# Changing a nanobody against a SnoaL-like domain-containing protein

The target is a bacterial SnoaL-like domain-containing protein.

Target sequence: MTPQQLTQAQLDAYNRHDINAFMDNYAEDVLVRLFPSNQVLFSNSADMATYYAKNRFNLPNLHAQLVERLVQGNIVIDKELVTGLGSEPVSVIAMYEVVGTKIKNVWFIQ

Starting nanobody sequence: QVQLVESGGGLVQPGRSLRLSCAASGYTISDRYMAWYRQAPGKQRELVASIFLKDNTYYADSVKGRFTISRDNGKNTVYLQMNSLKPEDTAVYYCNVDIFVYWGQGTQVTVSS

Structure prediction before any mutation:
């Protein structure tokens, strides 16, 4: 799978609220951080899976619309508009680094 | 309906302390990302401090050692203890819950002789 195909697969799984299909796209040792602070949110897929199952995929109307995607080599940057999460749509920008066949690093832009 | 209400701001002299509170209603904050941002006149909004799972905290370099973020899950409230305040800390301070999902209206902090 290309980096953009892998990133699309996790987005499609997110929108199905399918935790197993979602996490299949991530390395076991995935590192999820904020940018530019570099604060670590998760440092492994198990903790990430627990959080998303409990606090995202429990939301029946959760949906992330892909607004724009940029691709450079093994880096994918997605701008999304997320609904069903808060009282208003939330703009999210995420940067993904694919290593081998899995997403290894994620940054959410602050 | 979710509401975040910041309080505890005010006018203080340099070297003094303030404690900001952000009380949440309609939303449980216990395992959520919580952050304080600030915006000074003519400047961009900047991250000051944040707290996440297992008390994982972050502080901007300009506030390390002086500011402490904490939460009280029983009161559904996050705090910012601001010690040794400087004129450069003058700003409107905003509470953010769940990485940009909910924002408070802000509380003014003014540090002036």
């Amino acid at each position: 799978m290309t980096p953009q195909q892998l990133t699309q697969a996790q987005l499609d799984a997110y929108n199905r609220h399918d935790i197993n299909a979602f996490m299949d796209n991530y390395a076991e040792d995935v590192l999820v951080r904020l940018f530019p602070s570099n604060q670590v949110l998760f440092s492994n897929s198990a903790d990430m899976a627990t959080y998303y199952a409990k606090n995202r995929f429990n939301l029946p109307n959760l949906h992330a619309q892909l607004v724009e995607r940029l691709v450079q080599g093994n880096i994918v940057i997605d701008k999304e508009l997320v609904t069903g999460l808060g009282s208003e749509p939330v703009s999210v920008i995420a940067m993904y680094e694919v290593v081998g066949t899995k997403i290894k690093n994620v940054w959410f832009i602050q | 309906q979710v509401q975040l209400v910041e309080s505890g701001g005010g006018l203080v002299q340099p070297g003094r302390s303030l404690r900001l509170s952000c009380a949440a209603s309609g939303y449980t904050i216990s395992d959520r990302y919580m952050a304080w941002y600030r915006q000074a006149p003519g400047k961009q909004r900047e991250l000051v401090a944040s707290i996440f799972l297992k008390d994982n905290t972050y502080y901007a370099d300009s506030v390390k050692g002086r500011f402490t973020i904490s939460r009280d899950n029983g009161k559904n409230t996050v705090y910012l203890q601001m010690n040794s305040l400087k004129p450069e800390d003058t700003a409107v301070y905003y509470c953010n819950v769940d990485i940009f999902v909910y924002w408070g209206q802000g509380t003014q902090v003014t540090v002036s002789s």

All structures and binding effects here are computed rather than measured.

## p.Arg32Val

Binder Arg32 (numbered sequentially along the chain, not by an antibody scheme) sits in CDR1, resting against target Asn55 and near the like-charged target Arg56. The p.Arg32Val variant is predicted to bind about as well as the starting sequence, which remains the working design.

Valine only grazes target Tyr51 and Asn55. Elsewhere, binder Leu53 meets target Phe42, and binder Tyr102 hydrogen-bonds to the backbone of target Leu85. Relief from charge repulsion may offset the lost packing.

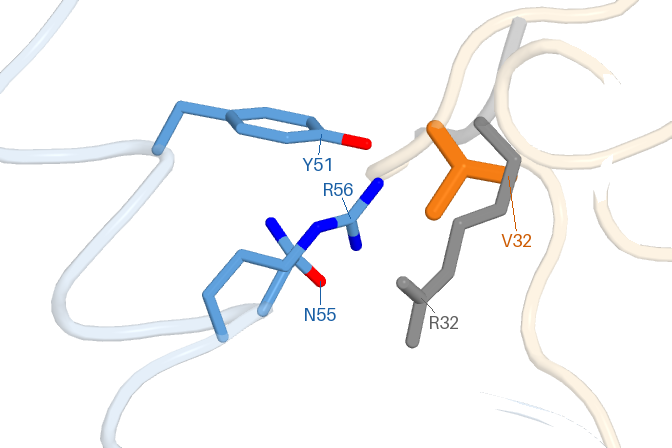
Close-up of p.Arg32Val, with the old side chain in gray, the new one in orange, and target Tyr51, Asn55 and Arg56 in blue. In every panel, a dashed line is a polar contact in that particular model; the text goes by what most predictions agree on, which may be fewer bonds.

## p.Arg32Leu

This candidate replaces the same arginine, beside target Asn55, with leucine. Relative to the working design, predicted binding is essentially unchanged, and the change is set aside.

Leucine reaches far enough to lie against target Tyr51 and Asn55, but this nonpolar contact apparently adds little.

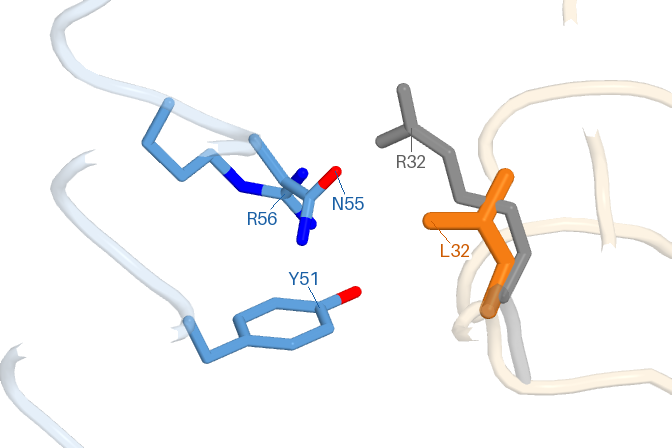
The p.Arg32Leu change beside target Tyr51, Asn55 and Arg56.

## p.Arg32Ala

Alanine trims the side chain touching target Asn55 to a methyl group. For p.Arg32Ala, we'd expect binding on par with the working design's, so arginine stays.

Alanine makes no lasting target contact, which suggests that packing from this position is dispensable.

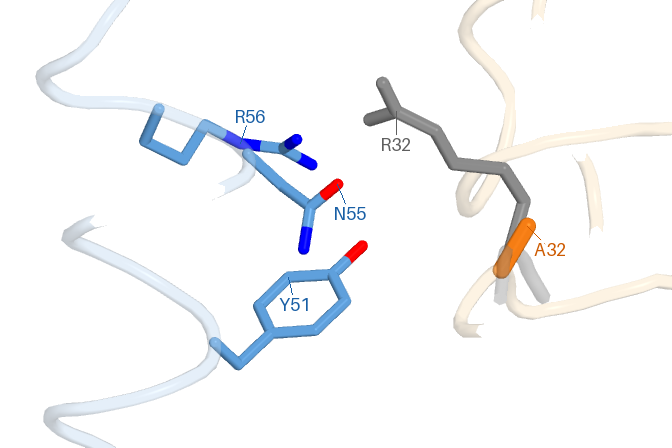
The p.Arg32Ala change with target Tyr51, Asn55 and Arg56.

## p.Arg32Gly

Glycine removes the side chain next to target Asn55 altogether. The computed effect of p.Arg32Gly, judged against the working design, is neutral, and it is not adopted.

Glycine just brushes target Tyr51, while binder Lys54 gains a salt bridge to target Asp47. As with valine, leucine and alanine, binder Tyr102 bonds to the target Leu85 backbone without a net benefit.

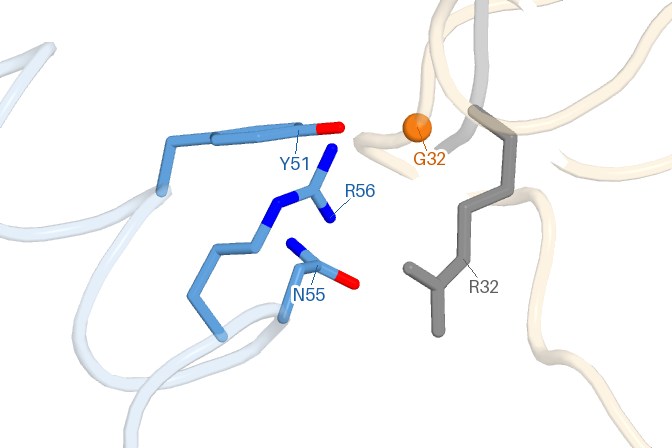
The p.Arg32Gly change near target Tyr51, Asn55 and Arg56.

## p.Met34Leu

Consider p.Met34Leu, at a CDR1 position with no stable target contact. Relative to the working design, predicted affinity is raised, and the change is carried forward.

Leucine also stays clear of the target. However, binder Tyr33 now packs against and hydrogen-bonds to target Gln39, and binder framework Tyr37 bonds to target Gln110. Position 34 typically faces a nanobody's core, so the less flexible leucine may help position nearby side chains.

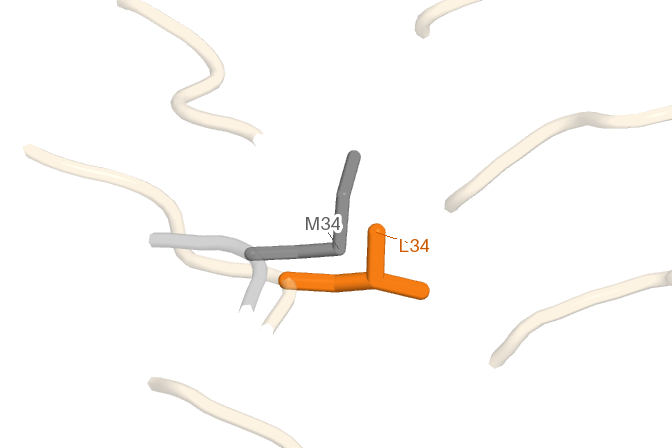
The p.Met34Leu change, with no target residue close enough to draw.

## p.Asp98Thr

In CDR3, binder Asp98 hydrogen-bonds to target Tyr51 and forms a salt bridge with target Arg56. The p.Asp98Thr variant is predicted to be a far weaker binder than the working design and is dropped.

Threonine scarcely reaches target Arg56, and other contacts disappear, including the bond from binder Tyr37 to target Gln110. The carboxylate probably acts as an anchor that a neutral hydroxyl cannot replace.

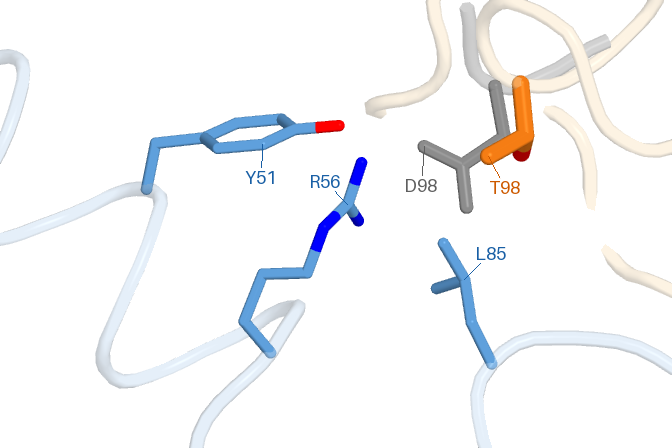
The p.Asp98Thr change among target Tyr51, Arg56 and Leu85.

## p.Phe100Ile

Here isoleucine replaces binder Phe100, a CDR3 residue lying against target Gln110. Relative to the working design, modelled binding deteriorates sharply, so phenylalanine stays.

Isoleucine still touches target Gln110, but the binder shifts on the target. Binder Tyr33 leaves target Gln39 and Leu41 to bond with Gln110, while binder Asn56 bonds to target Gln39. The flat ring may support a fit that a branched aliphatic side chain cannot.

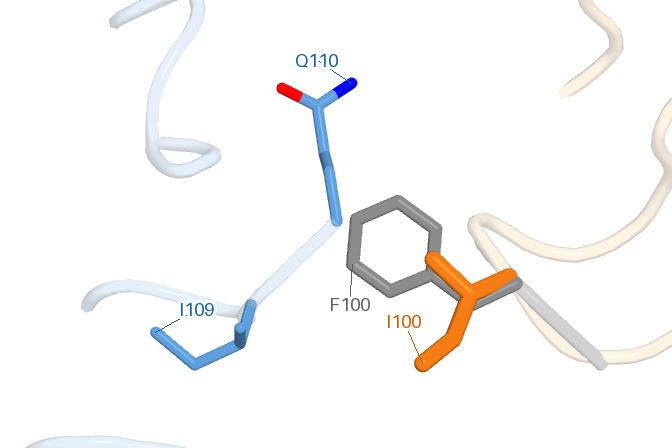
The p.Phe100Ile change with target Ile109 and Gln110, the old binder laid onto the new pose.

## p.Tyr102Gly

Binder Tyr102, in CDR3, rests on Gly86 in a target loop. For p.Tyr102Gly, we'd expect weaker binding than the working design's, and the change is discarded.

Glycine holds no steady contact, and binder Tyr33 again trades target Gln39 and Leu41 for Gln110. A target glycine leaves its backbone exposed, which plausibly suits a broad ring.

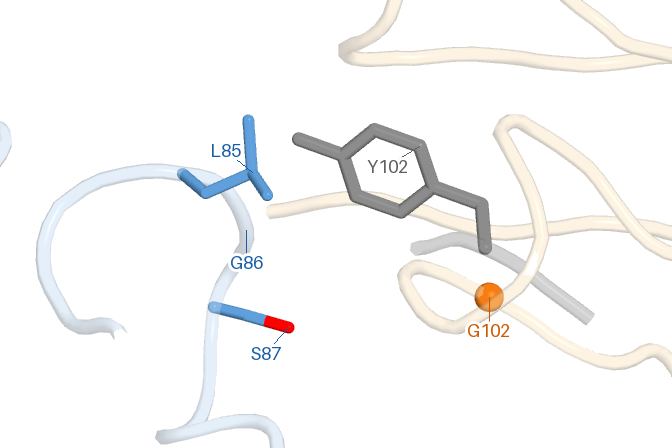
The p.Tyr102Gly change beside target Leu85, Gly86 and Ser87.

## p.Tyr58Leu

In CDR2, binder Tyr58 covers target loop residues Ser37 and Gln39. The predicted effect of p.Tyr58Leu, judged against the working design, is a reduction in binding, so tyrosine is retained.

Leucine reaches only Gln39 of that pair, and binder Leu53 loses target Phe42. The longer aromatic side chain seems better able to span this loop.

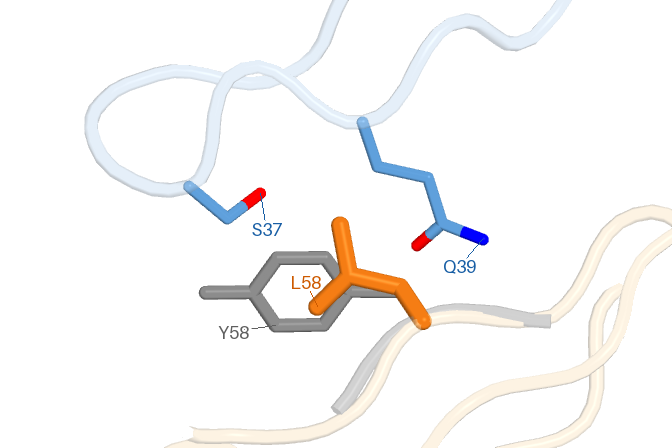
The p.Tyr58Leu change with target Ser37 and Gln39.

## p.Ile99Leu

Consider p.Ile99Leu, at a CDR3 residue that touches target Leu41. Computed affinity is neither raised nor lowered appreciably, and the working design keeps isoleucine.

Leucine makes the same contact, suggesting that this nonpolar spot accepts either branching pattern.

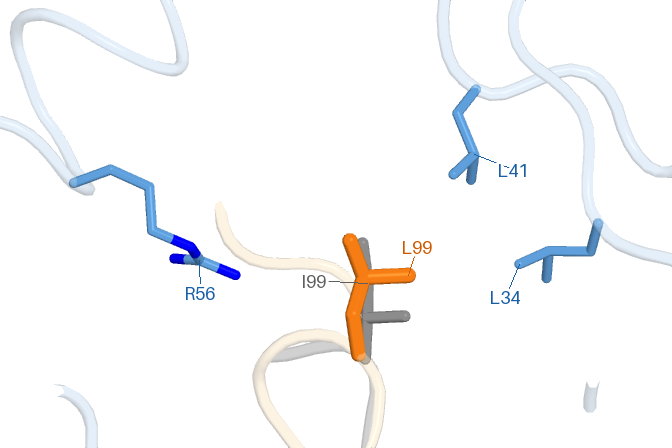
The p.Ile99Leu change among target Leu34, Leu41 and Arg56.

## p.Phe100Leu

This candidate swaps binder Phe100, against target Gln110, for leucine. The variant is predicted to be a weaker binder than the working design and is not kept.

Leucine preserves that contact, yet binder Tyr33 and Asn56 rearrange as they do with isoleucine. The penalty is smaller here, but both results suggest that hydrophobicity alone cannot substitute for the ring.

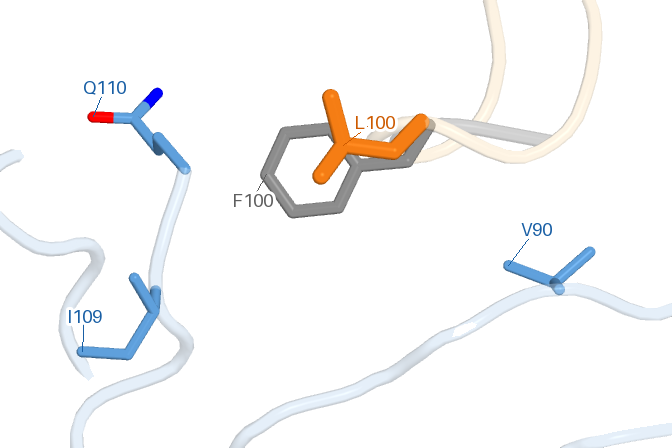
The p.Phe100Leu change near target Val90, Ile109 and Gln110.

## p.Phe52Tyr

Binder Phe52, in CDR2, nestles among target Leu41, Phe42 and Tyr51, and p.Phe52Tyr adds a hydroxyl to its ring. Relative to the working design, predicted binding deteriorates, so phenylalanine remains.

Tyrosine keeps all three partners. Binder Asn56 gains hydrogen bonds, but binder Tyr33 loses target Gln39 and binder Leu53 loses target Phe42. The hydroxyl may fit this largely nonpolar patch poorly and disturb its neighbours.

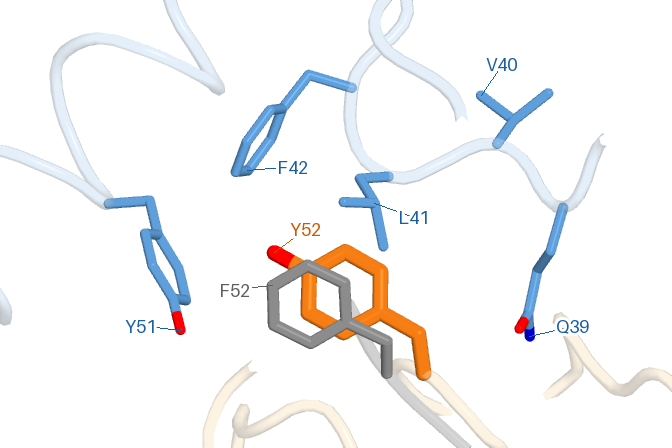
The p.Phe52Tyr change with target Gln39, Val40, Leu41, Phe42 and Tyr51.

## p.Arg32Tyr

In the working design, binder Arg32 both touches and hydrogen-bonds to target Asn55, still near target Arg56. For p.Arg32Tyr, we'd expect binding to be weaker, and the change is left behind.

Tyrosine keeps both interactions with target Asn55 and adds packing against target Tyr51, so the contacts do not explain the loss. Since four smaller replacements are tolerated, the rigid ring may be too bulky.

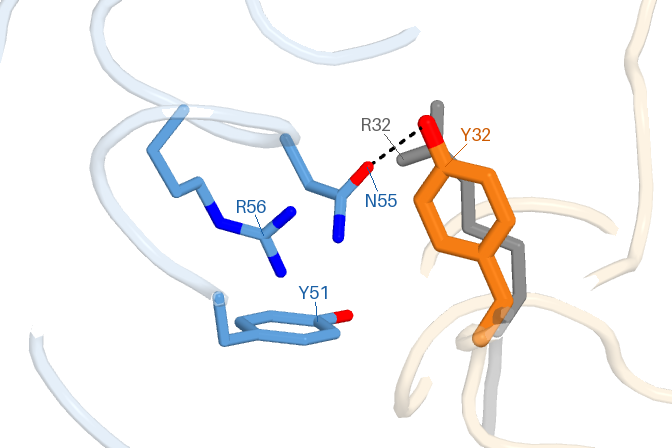
The p.Arg32Tyr change beside target Tyr51, Asn55 and Arg56.

## p.Lys54Tyr

Binder Lys54, in CDR2, forms a salt bridge with Asp47 on a target helix. The computed effect of p.Lys54Tyr on binding, judged against the working design, is an improvement. The working design becomes p.Met34Leu/p.Lys54Tyr.

Tyrosine hydrogen-bonds to target Asp47 and also packs against it. Exposed salt bridges are often worth little because water competes for both charges, so a ring offering surface contact and a hydrogen bond may do more.

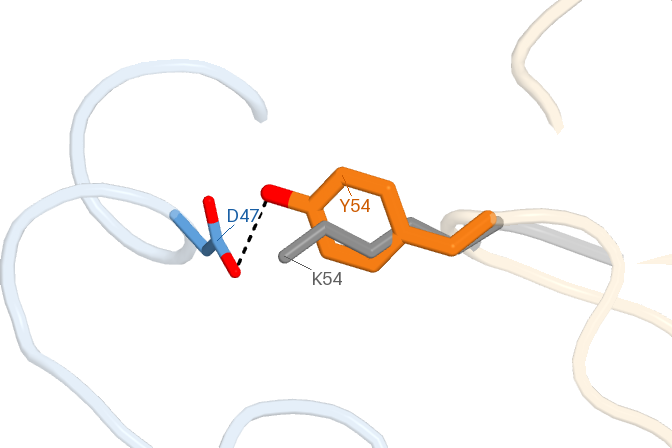
The p.Lys54Tyr change with target Asp47.

## p.Tyr102Thr

Consider p.Tyr102Thr, which replaces the ring on target Gly86 with a short polar side chain. Predicted affinity is lowered relative to the working design, and tyrosine stays.

Like glycine, threonine has no persistent target contact. No other contacts are lost this time, strengthening the inference that the ring itself contributes.

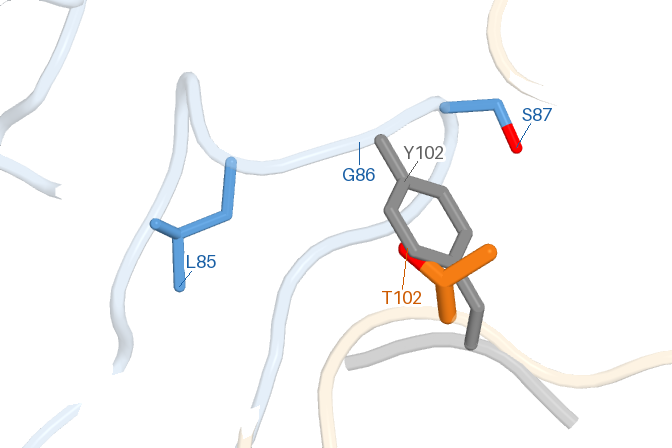
The p.Tyr102Thr change near target Leu85, Gly86 and Ser87.

## p.Asp98Tyr

Binder Asp98 now holds target Arg56 through a salt bridge and a backbone hydrogen bond, and also bonds to target Tyr51. The p.Asp98Tyr variant is modelled as a much weaker binder than the working design and is rejected.

Tyrosine packs against target Asn55, Arg56 and Leu85, and hydrogen-bonds to Arg56 and the Asn55 backbone. Like threonine, though, it loses the salt bridge and the bond to target Tyr51. Extra contacts apparently cannot compensate.

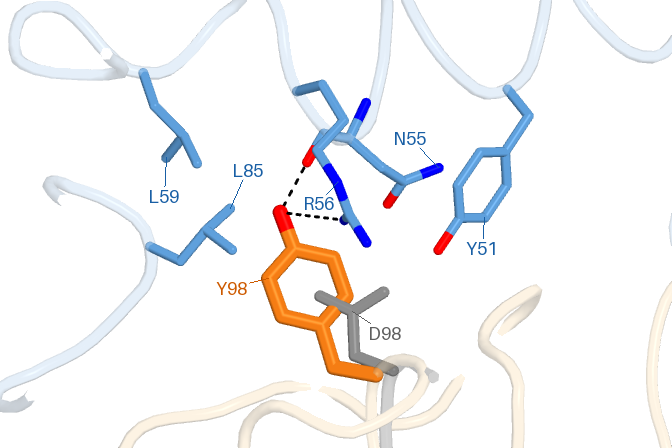
The p.Asp98Tyr change among target Tyr51, Asn55, Arg56, Leu59 and Leu85.

## p.Tyr33Pro

Proline replaces binder Tyr33, a CDR1 residue that hydrogen-bonds to target Gln39 and lies against it and target Leu41. Predicted binding stays about the same, and the working design keeps tyrosine.

Proline touches target Tyr51 instead. Binder Asp98 loses its backbone bond to target Arg56, and binder Phe100 loses target Leu34. The new contact or a stiffer loop may balance these losses.

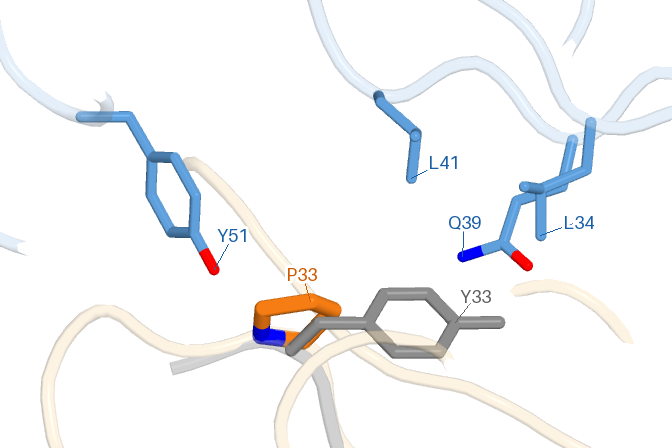
The p.Tyr33Pro change with target Leu34, Gln39, Leu41 and Tyr51.

## The final design: p.Met34Leu/p.Lys54Tyr

The best design overall carries p.Met34Leu/p.Lys54Tyr. It is predicted to bind far better than the starting nanobody, with moderate confidence in the modelled interface.

Final sequence: QVQLVESGGGLVQPGRSLRLSCAASGYTISDRYLAWYRQAPGKQRELVASIFLYDNTYYADSVKGRFTISRDNGKNTVYLQMNSLKPEDTAVYYCNVDIFVYWGQGTQVTVSS

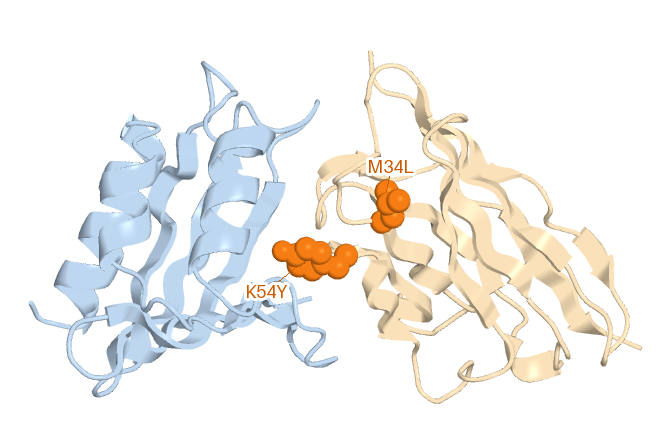
The whole final complex, with the target in pale blue, the binder in pale orange and the p.Met34Leu/p.Lys54Tyr side chains as orange spheres.

## What this target wants from a binder

The predictions most strongly favor two binder CDR3 residues: Asp98, whose carboxylate engages target Arg56 and Tyr51, and Phe100, against target Leu34 and Gln110. They also favor rings at other binder positions: Phe52 on the target's Leu41, Phe42 and Tyr51 patch, Tyr58 across target Ser37 and Gln39, Tyr102 on target Gly86, and Tyr54 at target Asp47. Leucine at binder position 34 appears to help indirectly.

There is latitude at binder position 32 for small or aliphatic residues, at 33 for proline and at 99 for leucine, though none improves predicted binding. The predictions argue against neutral replacements for binder Asp98, nonaromatic residues at 58, 100 and 102, and tyrosine at 32 or 52.